Fitting a helical minibinder to an Inovirus Gp2 family protein

A binder for this site must cover aromatic and aliphatic side chains that lie among charged ones, many of them acidic. Burying nonpolar surface generally helps two proteins associate, but taking water away from a charge is costly unless a partner replaces it. The target is an Inovirus Gp2 family protein from Rhizobiaceae, possibly a single domain of it, and the binder is a 93-residue miniprotein that meets it with its first and third helices.

Target sequence: MEFIYTESRKLQQAWVDFAKTFEPNFYVTLTDPTEPHLATMKEKLGRLCGRVDRAILGKKFARHLPEQRTDGIFFIEHVGSNIHAHGLLRVPKMSLDEFEALTKKQWHRVCRDGKYDLQEVYDCAGVASYCTKEITRYGFNPDQIAFTRDFMKEISN

Starting binder sequence: MTILEGFWRLLEAYAKFAEFLKRHRRGSSSRARALMKAVKEAYDDFRRAVRRLRDDDDDDEEEEEKAASMARLARRLLRRANRLLADFLRRLR

Folding the sequences together gives this model.
């Protein structure tokens, strides 16, 4: 019992330290009460991230270096019913109000019945601890972690 | 070494590497490469733990599937680290 607890704490702390390397400025919670499938939720998150990058960088946003694009990590939970995605995102040079105006509208276009919450990140360790508490639980599926970079296609030329 | 221990050690190595690159945007290439080597070594240790699990006849299919999912995530972490190193080295040229 104590061995399992100790491993859980170390894993969570490592996830917190990892999440902090994204230097997130926004914490977004996105829900889809009608979506049962993890893969479809990931597709919706990818569409949202693409719309954000397009709004910031223009039509040719995919030609920018990854460090110029929005970067972050999503922790997905409640797969099968009322799916939630907690996103820790680094969005350069955008205020909270600008990001909210953009992403709330875009989320509802991607997910008509979806719910949306947004907070500015002041305490990254605290927010990361909250977002990672479920991934240390027995039975958590690592496929419920999505990097925004995973939504980007490689440009071979 | 257990699968979970291997994975959190990989995350730790990654975080140290990424923090160095952030703190020293144009720092030493040899230091960056040494930290990336630590990430690669942690990844290899994790993969050995996964192979040991799959070679154990007592393991069930659920544990093997979880280990495979962890291995896919670890590979994604390694790819991200390689990209960070490439970007860092490009900035030094």
């Amino acid at each position: 019992m104590e061995f399992i607890y100790t491993e859980s704490r170390k894993l969570q702390q490592a996830w917190v330290d990892f999440a902090k390397t994204f230097e997130p400025n926004f914490y977004v919670t996105l829900t889809d009460p009608t979506e049962p499938h993890l893969a479809t939720m990931k597709e919706k998150l990818g569409r949202l991230c693409g719309r954000v990058d397009r709004a910031i960088l223009g039509k040719k946003f995919a030609r920018h270096l990854p460090e110029q694009r929005t970067d972050g990590i999503f922790f997905i939970e409640h797969v099968g019913s009322n799916i939630h995605a907690h996103g820790l995102l680094r969005v350069p040079k955008m205020s909270l109000d600008e990001f909210e105006a953009l992403t709330k509208k875009q989320w509802h276009r991607v997910c008509r019945d979806g719910k949306y919450d947004l907070q500015e990140v002041y305490d990254c360790a605290g927010v990361a601890s909250y977002c990672t508490k479920e991934i240390t639980r027995y039975g958590f599926n690592p496929d419920q972690i999505a990097f925004t970079r995973d939504f980007m296609k490689e440009i071979s030329n | 070494m257990t699968i979970l221990e291997g994975f959190w050690r990989l995350l730790e190595a990654y975080a140290k590497f990424a923090e160095f690159l952030k703190r020293h945007r144009r720092g030493s290439s040899s230091r960056a490469r040494a930290l990336m080597k630590a990430v690669k070594e942690a990844y290899d240790d994790f993969r050995r733990a996964v192979r040991r699990l799959r070679d154990d006849d007592d393991d069930d299919e659920e544990e093997e599937e979880k280990a495979a999912s962890m291995a896919r995530l670890a590979r994604r972490l390694l790819r991200r680290a390689n990209r960070l190193l490439a970007d860092f080295l490009r900035r030094l040229r």

All structures and effects here are computed, not measured, and come from comparing modelled interfaces. Every mutation is in the binder, and each variant is compared with the working design, the best one so far.

The first variant is Ser29→Leu, in helix 2, where the serine has no lasting contact with the target. Predicted affinity falls. The leucine finds no partner either, and although a hydrogen bond to target Glu7 passes from binder Trp8 to binder Thr2, the contacts offer no clear explanation.

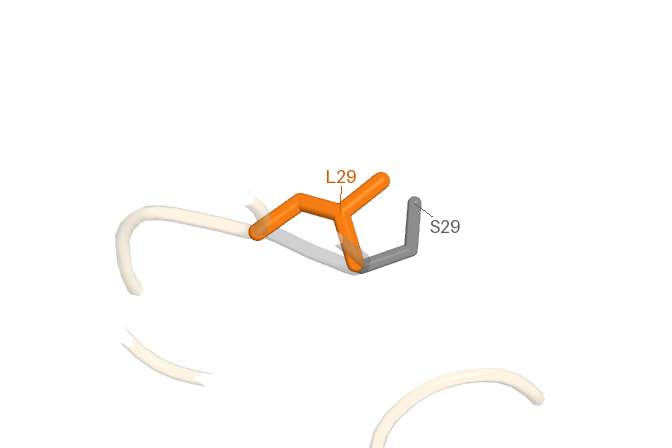
Ser29→Leu, with no target residue near enough to draw; in the close-ups the old side chain is gray, the new one orange and target residues blue. Throughout, dashed lines are the polar contacts of just the one model drawn; the text counts only contacts that most of the models share.

Trp8→Ala changes a helix 1 residue that lies against target Lys10 and Leu11 and hydrogen-bonds to target Glu7. The mutation is computed to be strongly unfavorable. Alanine only grazes Lys10, Leu11 and Ala14 of the target, so the likely cost is the broad surface that the indole ring covered.

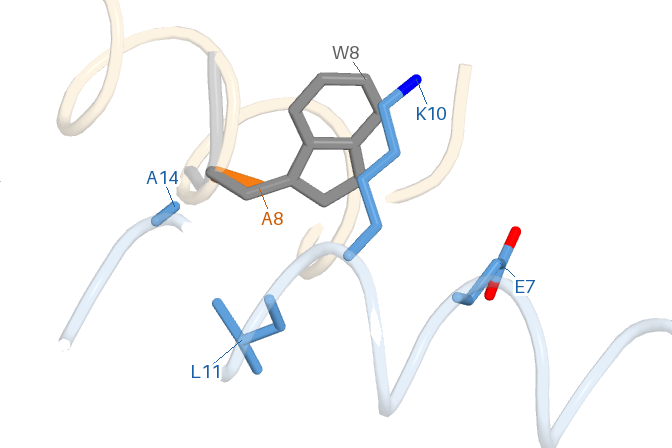
Trp8→Ala with target Glu7, Lys10, Leu11 and Ala14.

In helix 3, Met70→Ala shortens a side chain that rests on target Pro142. Predicted affinity falls sharply. The remaining methyl group just brushes target Phe140 and Pro142, suggesting that methionine's length is needed to reach this nonpolar stretch.

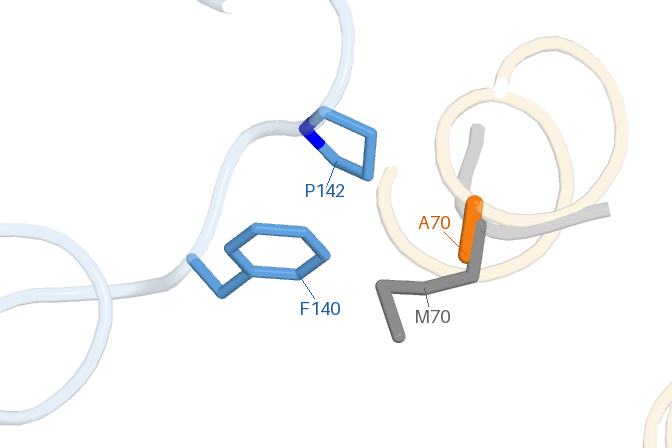
Met70→Ala with target Phe140 and Pro142.

Asp87→Leu, farther along helix 3, replaces a carboxylate that sits near the like charge of target Glu67. The predicted effect is negative. Leucine makes contact with Glu67, while binder Leu73 loses its contact with target Pro142. Any relief from repulsion may be outweighed by setting a nonpolar group against a charge.

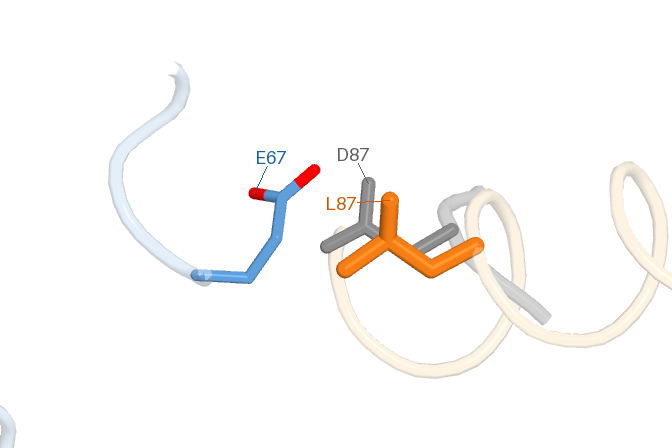
Asp87→Leu beside target Glu67.

Glu5→Asp removes one methylene from a helix 1 residue that only skims target Glu7. This is computed to be highly unfavorable. The aspartate's charge lies close to that of Glu7, and a shorter side chain has less freedom to turn away. Aspartate is also a poorer helix former, though neither factor clearly accounts for so large a loss.

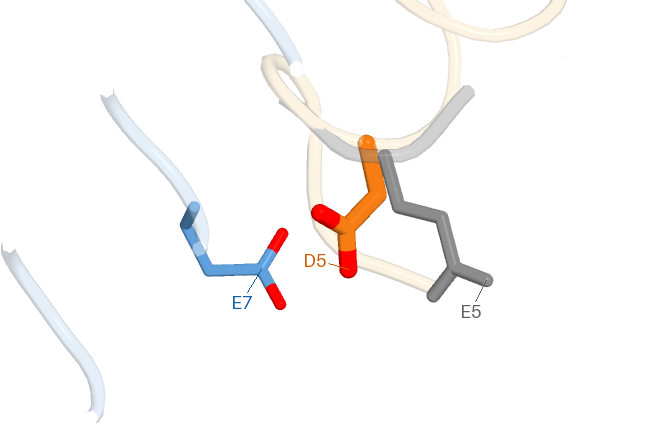
Glu5→Asp beside target Glu7.

The next variant combines Glu12→Trp in helix 1 with Glu65→Arg in helix 3. Glu12 lightly touches target Ala14, and Glu65 has no stable partner. The predicted effect is strongly negative, and the binder can no longer be placed reliably. A bulky ring might crowd the target helix, but this variant cannot separate the two mutations.

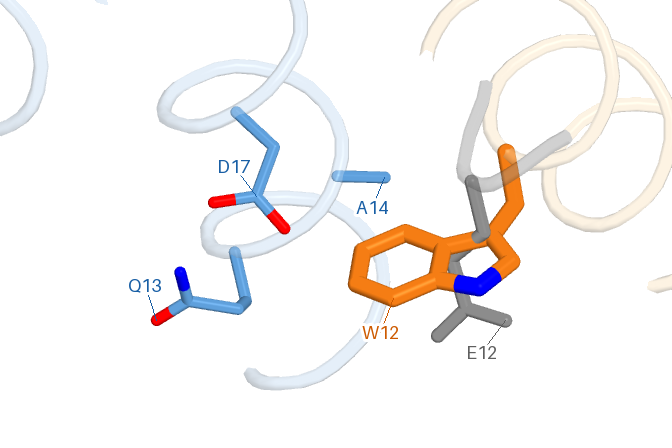
Glu12→Trp with target Gln13, Ala14 and Asp17.

Tyr14→Lys exchanges a helix 1 aromatic ring that lies against target Phe18 for a flexible, charged chain. Predicted affinity drops steeply. Lysine still reaches Phe18, but its methylenes are probably a poor substitute for a flat ring, and it brings a charge to a nonpolar surface.

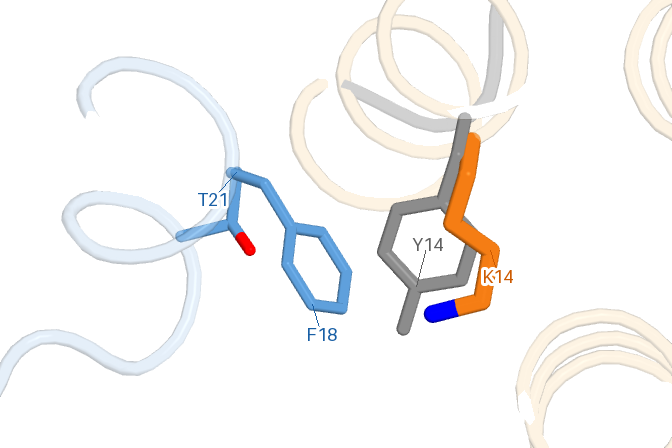
Tyr14→Lys with target Phe18 and Thr21.

Trp8→Arg returns to the tryptophan that covers target Lys10 and Leu11 and bonds to Glu7. The change is computed to be unfavorable, though less so than alanine. Arginine touches the same residues and forms a salt bridge with Glu7. A long side chain seems to recover part of the ring's contribution, but even an added ion pair does not replace it.

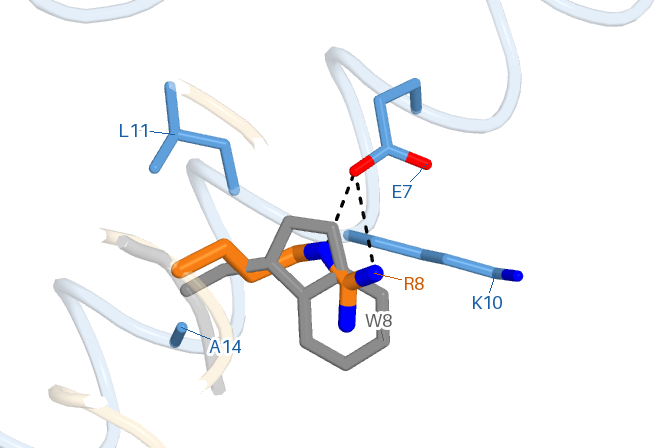
Trp8→Arg with target Glu7, Lys10, Leu11 and Ala14.

Ala18→Gln enlarges a helix 1 residue that sits against target Thr21. Predicted affinity falls. Glutamine keeps the contact and adds a hydrogen bond to Thr21, while binder Ala15 shifts from target Asp17 to Phe18 and binder Lys22 gains polar contacts. The larger residue may nudge the helix out of its preferred seat, and new hydrogen bonds must also repay those lost to water.

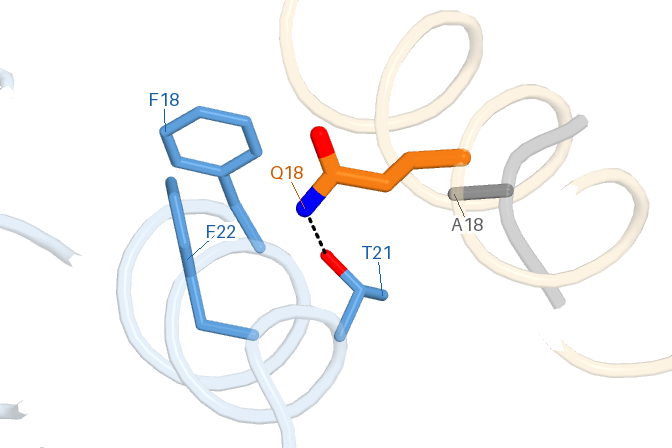
Ala18→Gln with target Phe18, Thr21 and Phe22.

Ala15→Val and Leu77→Ile are made together. Ala15, in helix 1, touches target Asp17, while Leu77, in helix 3, lies against target Phe18 and Phe147. The predicted effect is positive, and this variant becomes the working design. Valine contacts target Phe18 and Thr21 as well as Asp17, and isoleucine keeps both phenylalanines. Snugger nonpolar packing around Phe18 is a plausible cause, although neither mutation can be credited alone. The hydrogen bond from binder Trp8 to target Glu7 disappears, so it seems dispensable.

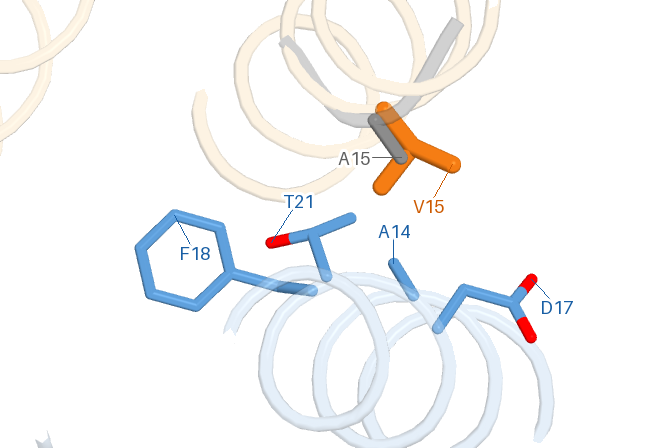
Ala15→Val with target Ala14, Asp17, Phe18 and Thr21.

Leu11→Tyr alters the helix 1 residue that nestles among target Ala14, Trp15 and Phe18. It is computed to be very unfavorable, and no dependable binding arrangement emerges. The space that fits leucine probably cannot accept a longer, rigid ring with a polar tip.

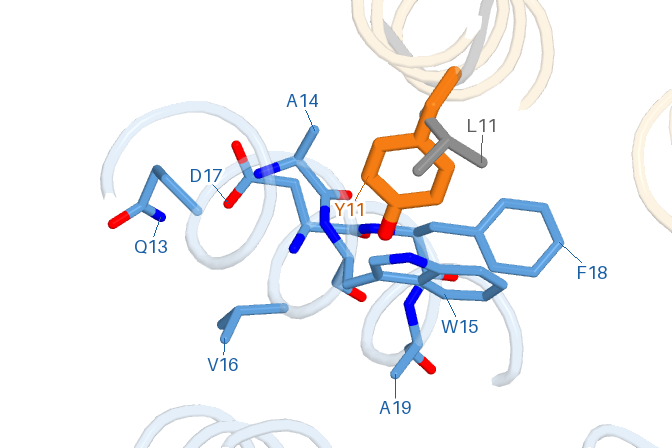
Leu11→Tyr, with the variant laid onto the earlier design's pose, near target Ala14, Trp15 and Phe18.

Another variant pairs Tyr14→Arg with Arg83→Lys. In the working design, Tyr14 touches target Phe18 and Thr21, and Arg83 of helix 3 lies near the like charge of target Arg149. Predicted affinity declines. Arg14 retains only Phe18, Lys83 has no persistent contact, and binder Arg90 loses a salt bridge to target Glu67. The result agrees with a preference for a ring at position 14, though the second mutation may contribute.

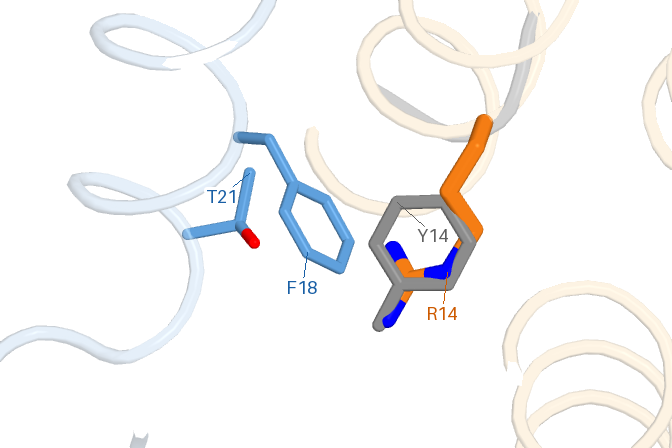
Tyr14→Arg with target Phe18 and Thr21.

Arg76→Phe replaces a helix 3 residue that lies on target Phe147, hydrogen-bonds to the backbone of target Ile145 and pairs with target Asp150. Predicted affinity is essentially unchanged, so the arginine is kept. Phenylalanine gives up the polar bonds but touches target Phe18, Phe22, Phe147 and Arg149, while binder Ile77 loses Phe147. The packing gained appears to balance what is lost.

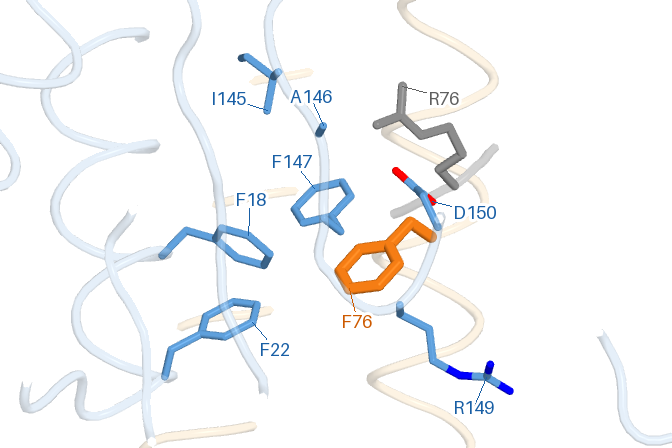
Arg76→Phe with target Phe18, Phe22, Ile145, Phe147, Arg149 and Asp150.

One helical turn earlier, Arg72→Met removes the charge that forms a salt bridge with target Asp143. The predicted effect is neutral, and the working design stands. Methionine makes no regular contact, and binder Ser69 loses a hydrogen bond to Asp143. These polar links probably add little because water can solvate the same groups nearly as well.

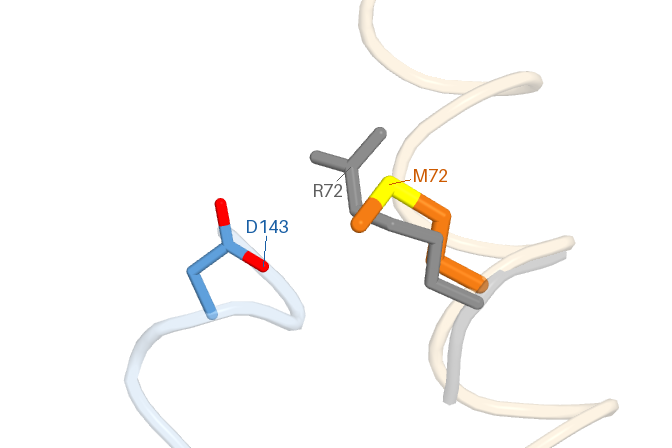
Arg72→Met beside target Asp143.

Leu11→Gln puts an amide in place of the leucine held by target Ala14, Trp15 and Phe18. Predicted affinity falls a long way, and the binder's position becomes uncertain. Glutamine is close to leucine in size, so bulk cannot explain both substitutions tried here. Together they suggest a need for leucine's shape and its wholly nonpolar character.

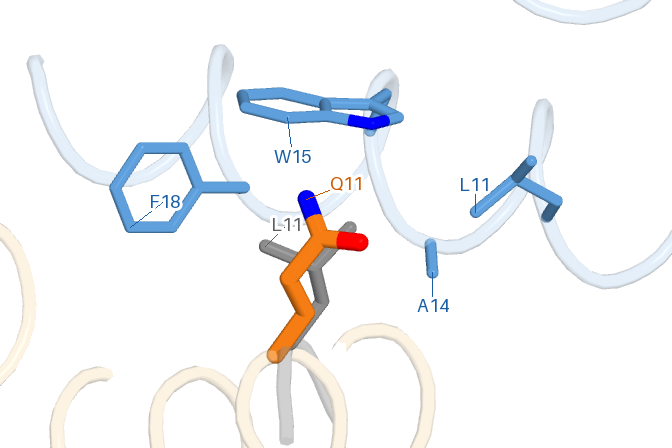
Leu11→Gln with target Leu11, Ala14, Trp15 and Phe18.

Glu5→Leu is combined with Glu63→Lys. Glu5 now sits near the like charge of target Glu7, whereas Glu63, in helix 3, has no settled contact. The pair is computed to be strongly unfavorable. The binder adopts a different pose, in which neither new residue holds on to the target. The contacts do not reveal why, or which mutation is responsible.

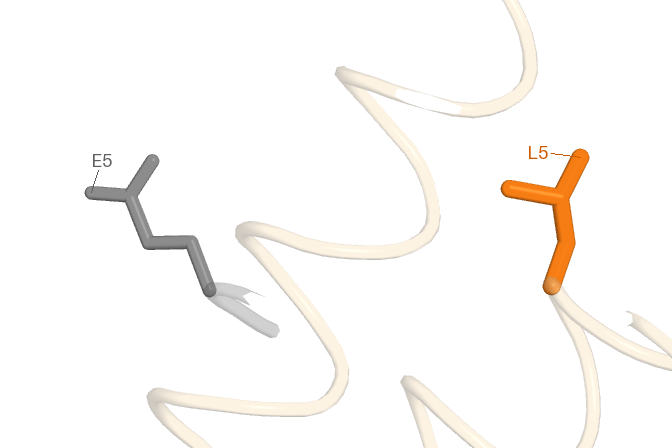
Glu5→Leu, with the old binder laid onto the new pose and no target residue near enough to draw.

Arg80→Ile changes a helix 3 residue that touches target Phe22 and forms a salt bridge with target Asp71, while lying near target Arg149. Predicted affinity rises, and the mutation joins the working design. Isoleucine settles against target Phe147 and Arg149, and the salt bridge to target Glu67 passes from binder Arg90 to Arg91. Removing a repulsion and extending the nonpolar cover of Phe147 seem to be worth more than the lost ion pair with Asp71.

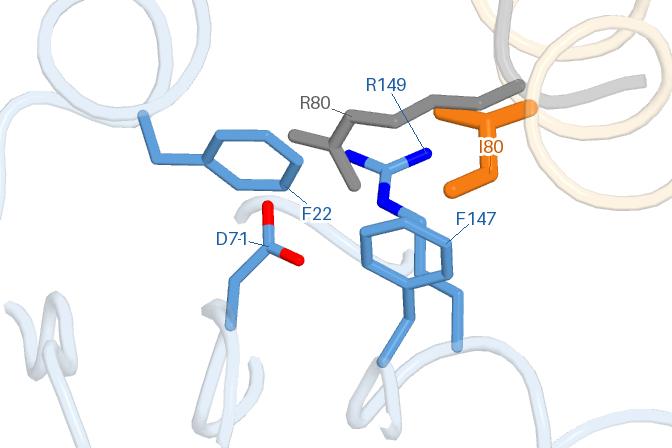
Arg80→Ile with target Phe22, Asp71, Phe147 and Arg149.

Glu65→Arg is now made by itself, reversing a helix 3 charge that has no stable partner on the target. The predicted effect is negligible, and the mutation is not kept. Arginine likewise stays unengaged. This points to Glu12→Trp as the likelier cause of the loss when the two were combined, although the working design has since changed.

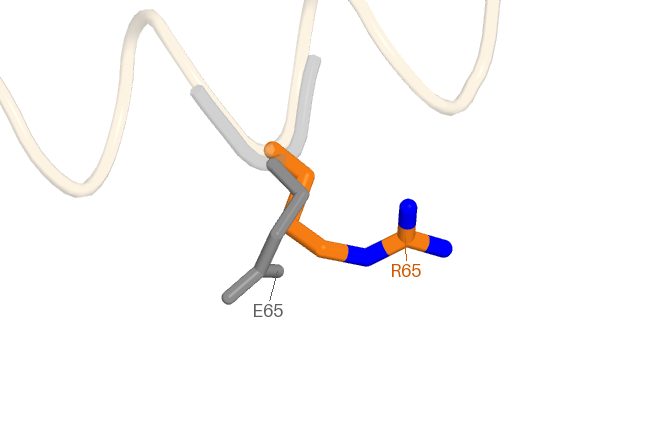
Glu65→Arg, with no target residue near enough to draw.

The best design overall carries Ala15→Val, Leu77→Ile and Arg80→Ile. Its predicted affinity is far above that of the starting binder, and its interface is modelled with confidence.

Final binder sequence: MTILEGFWRLLEAYVKFAEFLKRHRRGSSSRARALMKAVKEAYDDFRRAVRRLRDDDDDDEEEEEKAASMARLARRILRIANRLLADFLRRLR

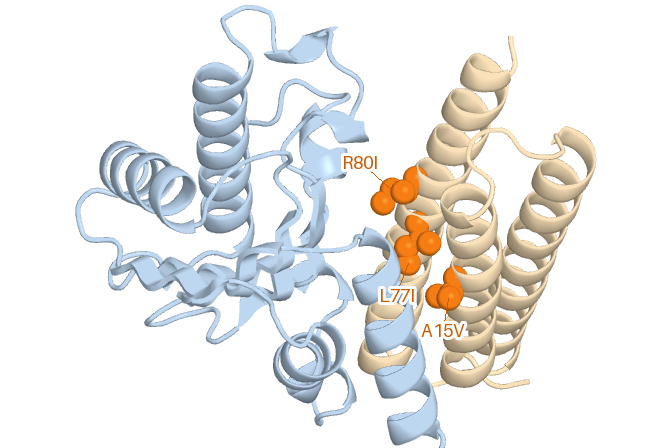
The whole final complex, with the target pale blue, the binder pale orange and the side chains that differ from the start as orange spheres.

The predictions favor closely fitted nonpolar cover of the target's Trp15, Phe18 and Phe147. On binder helix 1, this means a large ring at position 8 over target Lys10 and Leu11, leucine at 11, an aromatic residue at 14 and a small one at 18. On helix 3, it means methionine's reach at 70 toward target Pro142, and a branched aliphatic residue at 80 instead of a positive charge beside target Arg149. Valine at 15 and isoleucine at 77 are favored as a pair. Binder Phe7 and Leu73 also lie on the nonpolar patch, but their preferences are untested.

Salt bridges appear more negotiable, since position 76 accepts arginine or phenylalanine and position 72 accepts arginine or methionine. The predictions argue against shrinking the anchors at 8 and 70, placing polar or oversized groups at 11, putting a charge at 14 and, less certainly, adding bulk at 12. They also favor keeping glutamate at 5 and avoiding leucine at 29 or 87, where it has no nonpolar target residue to cover.